# Nanobody swaps against a GspF domain-containing protein

The target is the type II secretion system protein GspF domain-containing protein.

Target sequence: MLIIVLGLSQSMRTCVDQIMSLPHIAGPRIRKESEYLSQQLETLRLNGTISNEAFLDAGAIQGAFELLGTLVEMGVSQKEIIQELRNTLDRAKRLEEKHPGLDFAVESGRAS

Starting nanobody, numbered sequentially along the chain: QLQLVESGGGLVQAGGSLRLSCTASGSIYSVGWFRQGPGKEREFVAYINWPGGALYYADSVKGRFTISRDNAKNTLYLQMNSLKSEDTAVYYCAARFGENLRIIVWGKGTRVTVSS

The two are predicted to dock like this:
């Protein structure tokens, strides 16, 4: 869809890149993404839009955001937060390779 | 309200192994191990997300530590092999709880000392 193509900047990978570019990475932004992913993945599973395998694999990105939120609350350095964001970006890249179209499905909930 | 109790810490020689346990008073969802060494900041060790059960490890422990859980016993484990002096720390379990797993509950910790 044209909207989804133009919205590639708002995919899981693009969101991670945007968060890494902030002068300070704060818990509210991380928590917002974690909550969105959790709700959207459950919706996609329940309505059959994604396979059970895709749902379970995509949970790894939501779990990575949960972990990042914990690190921010612990007060770890921004350098350590950025490293875990890079690890999350790598997971997201591999996830889309394994399940082409998953980023599209996940981001479709933001457009509705 | 969720309560977490760690156990299994102790003194061990370098190269040795220990298994930590974290028993929860209720169901466990996303949960992990964290540690704080002497004079250091608290750091991430290992984590399991819910619902998929994906595993996350800090780079410093990959290949040596294994996180697992027994949902029937509401218990989280950390198997620590090939221990190094750098692994000396108080180990904490932490679990997410509540609406959209926003609440983080921490245990009191268990001490691990690795002697050379």
């Amino acid at each position: 869809m044209l909207i989804i193509v133009l919205g590639l900047s708002q995919s899981m990978r693009t969101c991670v890149d945007q968060i890494m570019s902030l002068p300070h990475i704060a818990g509210p932004r991380i928590r917002k993404e974690s909550e969105y992913l959790s709700q959207q993945l459950e919706t996609l599973r329940l309505n059959g839009t994604i396979s059970n395998e895709a749902f379970l694999d995509a949970g790894a990105i939501q779990g990575a955001f949960e972990l990042l939120g914990t690190l921010v609350e612990m007060g770890v350095s921004q350098k350590e937060i950025i490293q875990e964001l890079r690890n999350t970006l790598d997971r997201a890249k591999r996830l889309e390779e394994k399940h082409p179209g998953l980023d599209f499905a996940v981001e479709s909930g933001r457009a509705s | 309200q969720l309560q977490l109790v760690e156990s299994g810490g102790g003194l061990v020689q370098a190269g040795g192994s220990l298994r930590l346990s974290c028993t929860a008073s209720g169901s466990i969802y996303s949960v992990g191990w964290f540690r704080q060494g002497p004079g250091k900041e608290r750091e991430f060790v290992a984590y399991i997300n819910w619902p998929g059960g994906a595993l996350y490890y800090a780079d410093s422990v990959k290949g040596r530590f294994t996180i697992s859980r027994d949902n029937a016993k509401n218990t989280l484990y950390l198997q620590m092999n090939s221990l190094k002096s750098e692994d000396t720390a108080v180990y904490y379990c932490a679990a997410r709880f509540g609406e959209n797993l926003r609440i983080i509950v921490w245990g009191k910790g268990t001490r691990v000392t690795v002697s050379s």

Every structure and binding outcome described here is a computed prediction, and none has been measured.

## Round 1: R102→Y

The model suggests that the binder swap R102→Y lowers affinity for the target. In the starting design, R102 forms a salt bridge with target E35. Tyrosine cannot supply that positive charge, which may be why the variant has no reliable pose. The starting design remains the template, the best design so far and the base for the next swap.

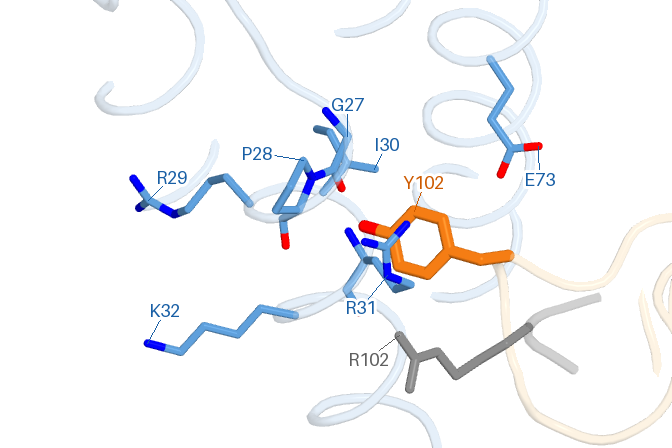
R102→Y laid onto the template's pose near target R29, R31, K32 and E73, with the old side chain gray, the new one orange and target residues blue. The close-ups each come from a single predicted structure, whose polar contacts are dashed; the discussion ignores those that don't recur across predictions.

## Round 2: W50→K and G52→E

According to the structural model, W50→K with G52→E decreases binding. W50 only grazes target Q62 and E66, as G52 does target L56, and neither replacement finds a lasting partner.

Elsewhere, binder R42, F44 and I104 gain contacts with target M74, E80 and E73, respectively. Binder L55 and R96 lose hydrogen bonds to target R91 and E66, and binder Y56 stops packing against target A60. That trade may explain the decline. Neither swap is kept.

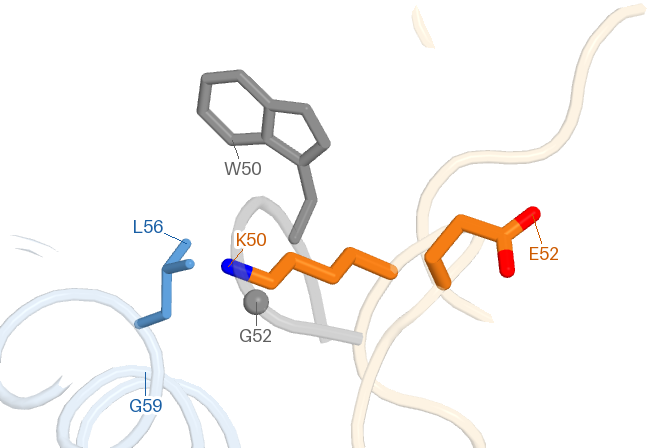
W50→K and G52→E beside target L56 and G59.

## Round 3: Y47→L

Following Y47→L, the nanobody is predicted to bind much more weakly. Y47 hydrogen-bonds to target E66 and lies against E66 and L67, whereas the leucine variant cannot be placed with confidence. Leucine is hydrophobic but probably too small to cover this stretch of helix as an aromatic ring does. The template is unchanged.

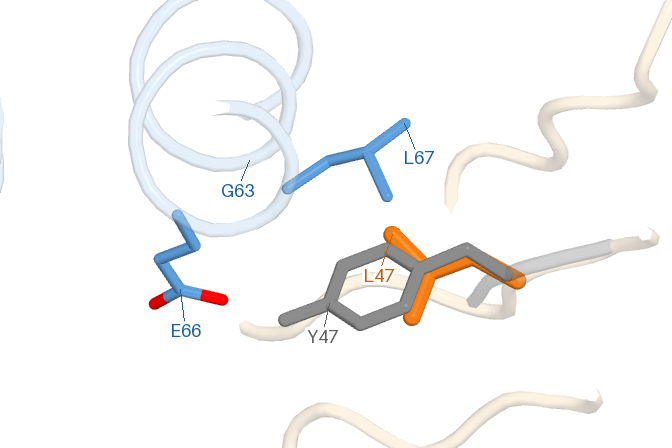
Y47→L laid onto the template's pose, with target G63, E66 and L67.

## Round 4: Y56→R and N100→T

In the prediction, Y56→R with N100→T makes the binder far less sticky toward the target. Y56 hydrogen-bonds to the backbone of target A60 and A64 and nestles among A60, G63, A64, L67 and R91. Binder N100 has no stable contact.

The variant finds no convincing pose. Losing the tyrosine is the likelier cause, though this round alone cannot separate the swaps. Both are dropped.

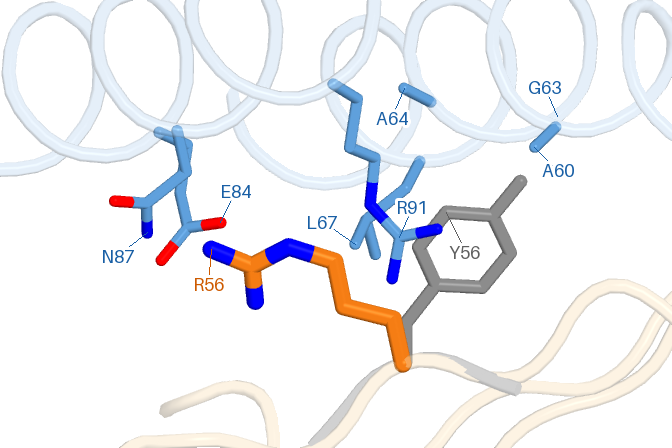
Y56→R laid onto the template's pose, with target A60, G63, A64, L67 and R91.

## Round 5: R96→T and I104→Y

With R96→T and I104→Y, predicted affinity worsens sharply. In the template, R96 hydrogen-bonds to target T70 and the backbone of E66, while binder I104 rests on that same threonine. No dependable pose emerges after the swaps. The new threonine may lack reach, or the tyrosine may crowd the helix. Neither carries forward.

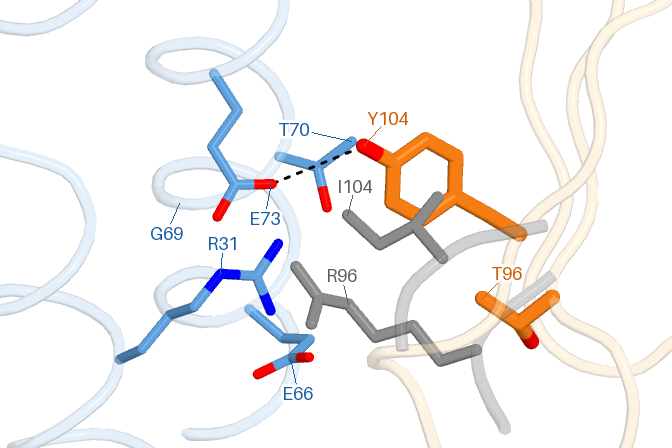
R96→T and I104→Y with target R31, E66, G69, T70 and E73.

## Round 6: S30→R and I104→F

The model suggests that S30→R with I104→F leaves affinity far lower than before. The template's S30 hydrogen-bonds to target E66, and its I104 touches target T70. Both replacements are bulkier, but the variant's placement is too uncertain for contacts to show which is responsible. The template stays as it is.

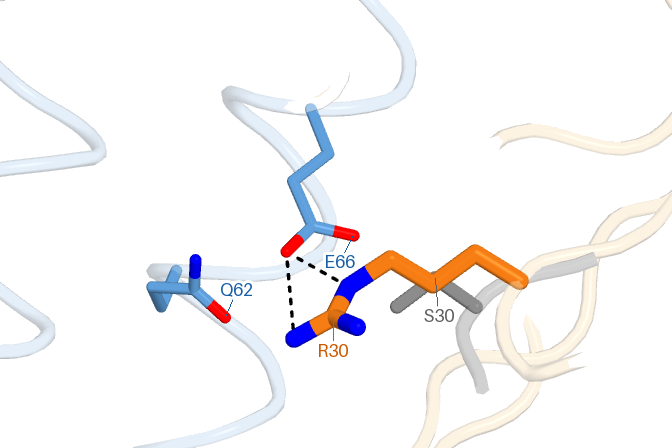
S30→R beside target Q62 and E66.

## Round 7: Y56→W and R96→N

According to the structural model, Y56→W with R96→N greatly decreases binding. Both original residues hydrogen-bond to the target helix, and without them the binder has no well-defined pose. Tryptophan lacks the tyrosine hydroxyl and may fit poorly beside target A60 and A64, while asparagine may fall short of target E66 and T70. The pair is discarded.

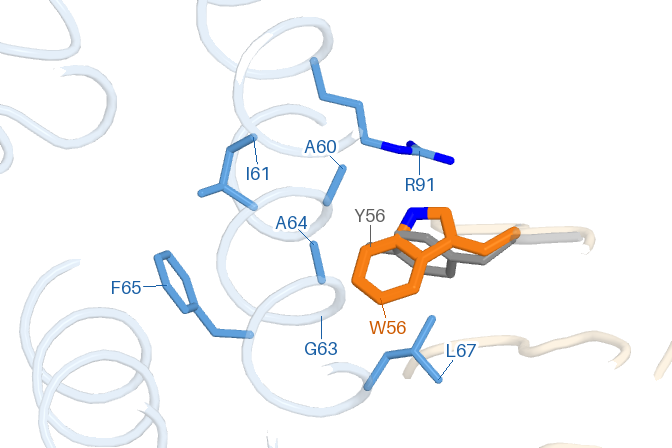
Y56→W laid onto the template's pose, with target A60, G63, A64, L67 and R91.

## Round 8: P51→S and I104→T

Following P51→S and I104→T, the nanobody is expected to bind far more weakly. P51 only brushes target F55, and I104 sits against target T70. The variant cannot be positioned reliably. Serine may loosen a loop that proline stiffens, and threonine offers less hydrophobic surface than isoleucine, so either could matter. Neither is kept.

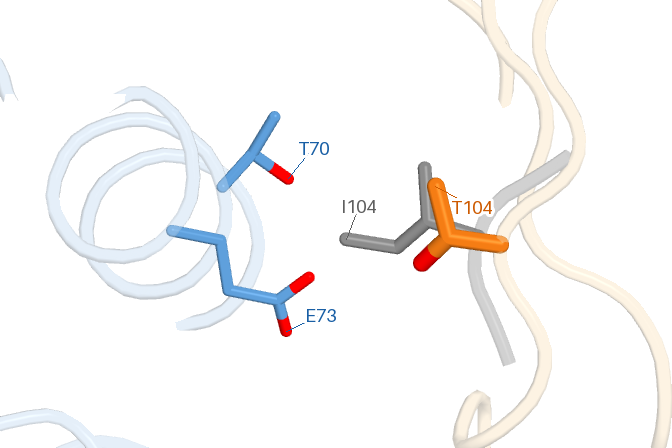
I104→T laid onto the template's pose, with target T70 and E73.

## Round 9: Y56→R

As modelled, Y56→R alone renders the binder much less sticky. No trustworthy pose remains, so this swap is enough to cause a loss like that of round 4. A flexible, positive side chain probably suits neither the small nonpolar target residues A60, G63 and A64 nor the nearby positive R91. The template keeps Y56.

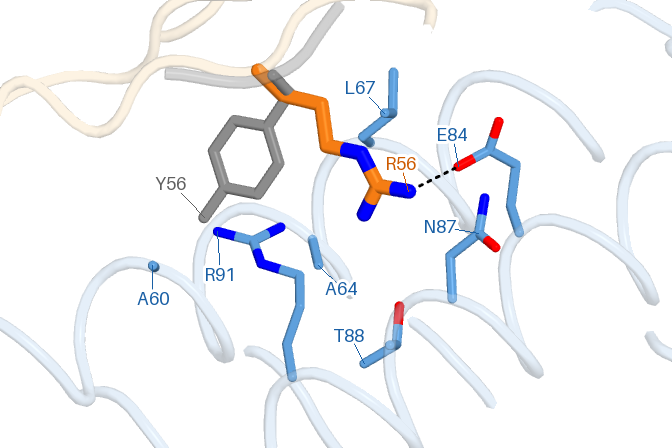
Y56→R with target A60, A64, L67, E84, N87 and R91.

## Round 10: Y56→A

The swap is Y56→A, and computed affinity worsens greatly. Alanine removes the ring that packs between target G63, L67 and R91, along with the hydroxyl available for hydrogen bonding. The binder's placement becomes uncertain. Since alanine adds neither bulk nor charge, the tyrosine's own contacts appear to matter, and it stays.

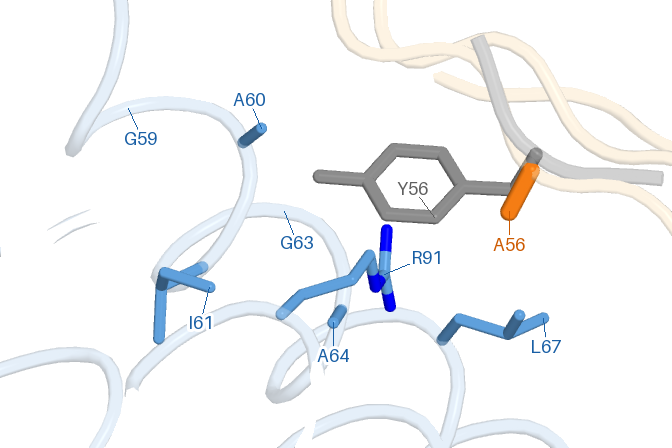
Y56→A with target A60, G63, A64, L67 and R91.

## Round 11: Y56→Q

The model suggests that Y56→Q leaves affinity much lower, again without a credible pose. Glutamine can form hydrogen bonds but has no ring to lay against the target helix. Together with the arginine and alanine results, this implies that the site favors flat packing and a polar tip in one side chain. The template is unchanged.

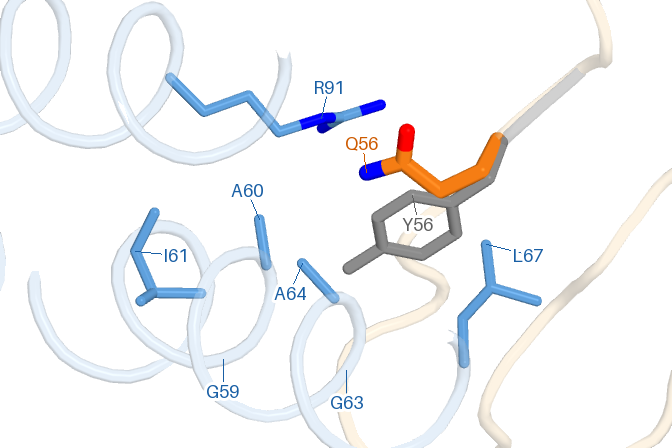
Y56→Q laid onto the template's pose, with target A60, G63, A64, L67 and R91.

## Round 12: S30→E and R102→H

According to the structural model, S30→E with R102→H decreases binding steeply, and the arrangement of the complex is unclear. Glutamate may repel target E66, which S30 engages through a hydrogen bond. Histidine, being mostly neutral, is unlikely to preserve R102's salt bridge to target E35. The effects cannot be separated, and both swaps are dropped.

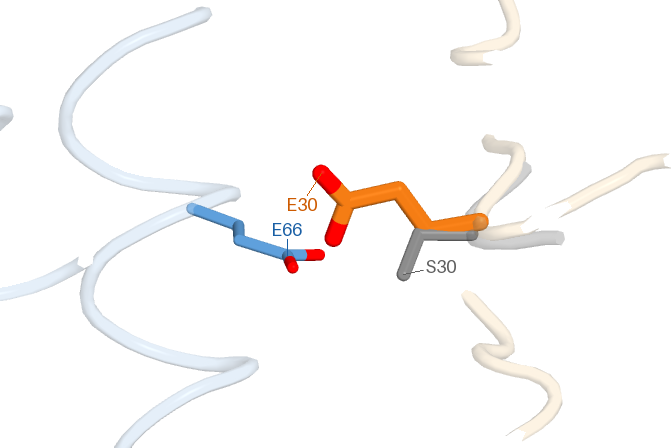
S30→E laid onto the template's pose beside target E66.

## Round 13: S30→R and Y47→W

Following S30→R and Y47→W, the nanobody is predicted to bind more strongly. R30 replaces serine's hydrogen bond to target E66 with a salt bridge and packing. W47 gives up tyrosine's contacts with that glutamate and lies across target L67 and T70.

The pose shifts. Binder F34 moves from target T70 to L71, binder F44 gains a backbone hydrogen bond to target E80, and binder D59 meets target Q83. Binder R42 and N49 lose their packing on target M74 and G63, respectively.

The swaps may be complementary, with arginine taking over the acid while tryptophan covers the less polar surface beside it. S30→R was also part of the loss in round 6, so its partner swap appears to matter. This variant becomes the template.

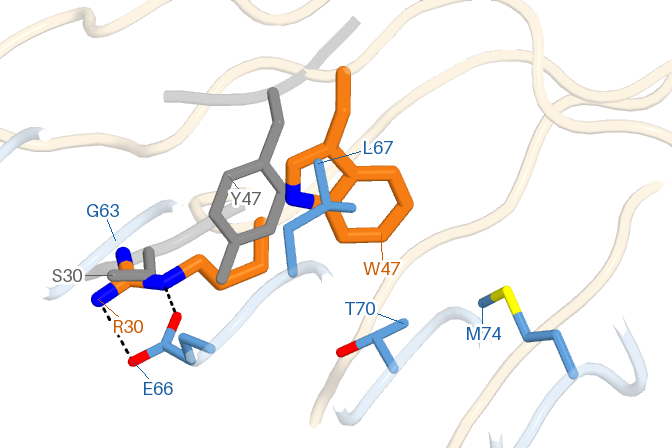
S30→R and Y47→W with target G63, E66, L67, T70 and M74.

## Round 14: R30→S and A54→L

In the prediction, R30→S with A54→L makes the binder far less sticky than the new template, and no clear pose is found. Serine cannot keep the salt bridge to target E66, and leucine may be too large where A54 fits against target A60. Either could account for the loss, and neither is adopted.

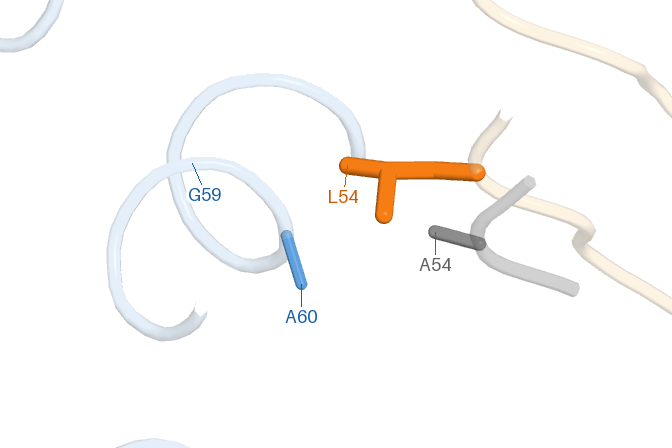
A54→L beside target G59 and A60.

## Round 15: R30→V

With R30→V alone, predicted affinity worsens sharply. Valine is short and uncharged, so it cannot reproduce R30's salt bridge with target E66, and the variant has no reliable placement. This single swap supports the idea that the present template depends on a long, positive side chain here. R30 stays.

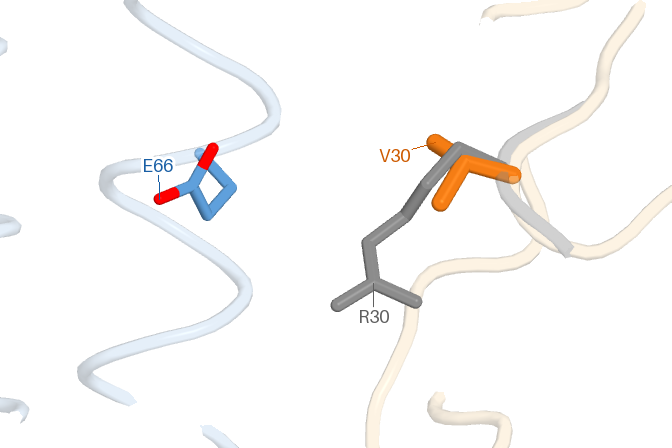
R30→V beside target E66.

## Round 16: R96→Y

The model suggests that R96→Y leaves affinity far below the template's. In the shifted pose, R96 packs against and hydrogen-bonds to target T70 and forms a salt bridge with target E73. A rigid, neutral tyrosine probably cannot serve both partners, and the binder's position becomes doubtful. The swap is dropped.

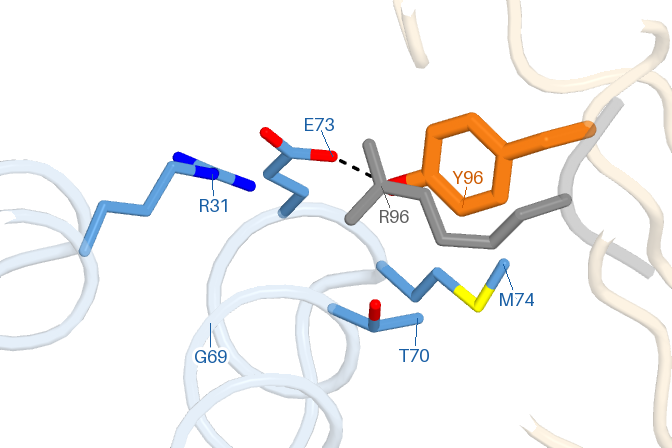
R96→Y with target R31, G69, T70, E73 and M74.

## Round 17: N49→K

According to the structural model, N49→K increases binding. N49 hydrogen-bonds to the backbone of target G63, whereas K49 packs against that residue. Glycine leaves the helix surface open, which may suit the long hydrocarbon stem of lysine, and no salt bridge appears for its charge.

Binder R42 also regains its packing on target M74 and hydrogen-bonds to that residue's backbone, so some of the benefit may be indirect. K49 joins the template.

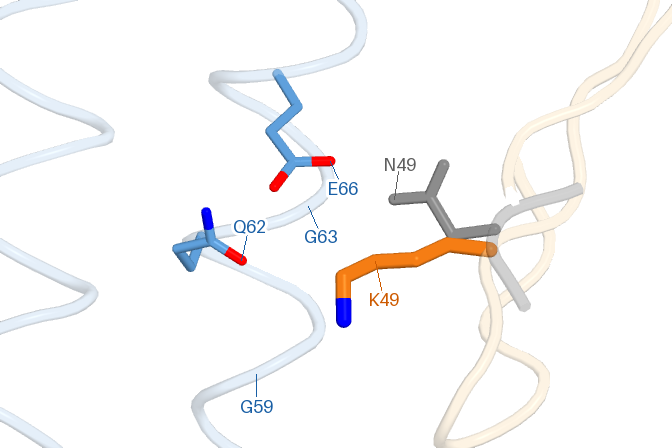
N49→K with target G59, Q62, G63 and E66.

## Round 18: W47→Y and I104→V

Following W47→Y and I104→V, the nanobody is expected to bind much more weakly. Y47 recovers its hydrogen bond to target E66 and still touches L67, but lacks tryptophan's contact with T70. The shorter V104 only skims target T70 and E73, where isoleucine packs.

Binder R30, K49 and P51 gain packing on target E66, G59 and L56, respectively. However, binder F34 leaves target L71 and V76, and binder R42 loses its hydrogen bond to target M74. Thinner coverage from target T70 to V76 plausibly outweighs the gains, though neither swap is isolated. Both are dropped.

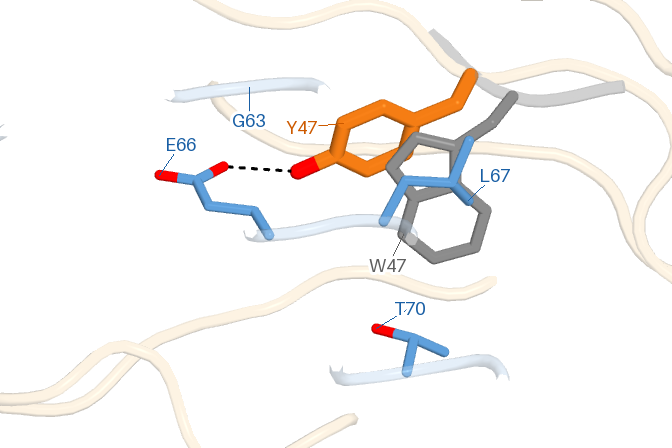
W47→Y with target G63, E66, L67 and T70.

## The resulting design

The best design overall is the round 17 template, carrying S30→R, Y47→W and N49→K. It is predicted to bind far better than the start, with moderate confidence in the modelled interface.

Final sequence: QLQLVESGGGLVQAGGSLRLSCTASGSIYRVGWFRQGPGKEREFVAWIKWPGGALYYADSVKGRFTISRDNAKNTLYLQMNSLKSEDTAVYYCAARFGENLRIIVWGKGTRVTVSS

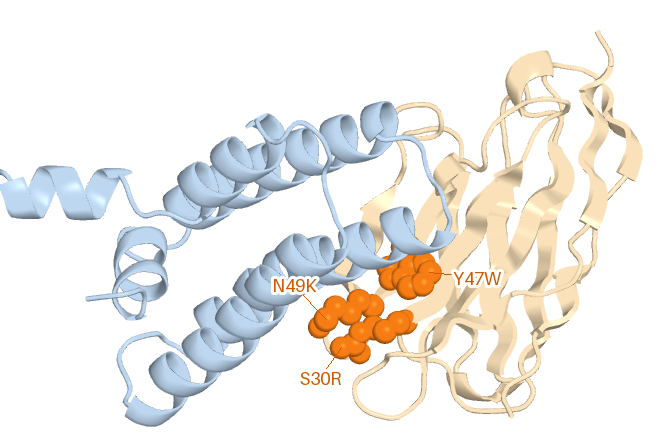
The whole final complex, with the target pale blue, the binder pale orange and the side chains changed from the start as orange spheres.

## What this target wants from a binder

The predictions favor a binder that covers the target's helical face from G59 to M74. At one end, they favor tyrosine at binder position 56, for its packing and its hydrogen bonds to the backbone of target A60 and A64. Nearby, lysine at binder position 49 does better than asparagine over target G63.

Along the middle, they favor long, positive side chains facing the acids: binder R30 for target E66, and binder R96 for target E73. A large aromatic at binder position 47, tryptophan in the best design, covers target L67 and T70, with binder I104 on target T70 and E73. Binder F34, R42, F44 and W106 cover the patch around target L71 and M74, although no round tests them.

The predictions argue against arginine, alanine or glutamine at binder position 56, leucine at 47, and neutral replacements for R30, R96 or R102. Every variant that alters I104 also fares much worse, but each carries a second swap, so the case for keeping isoleucine is less certain.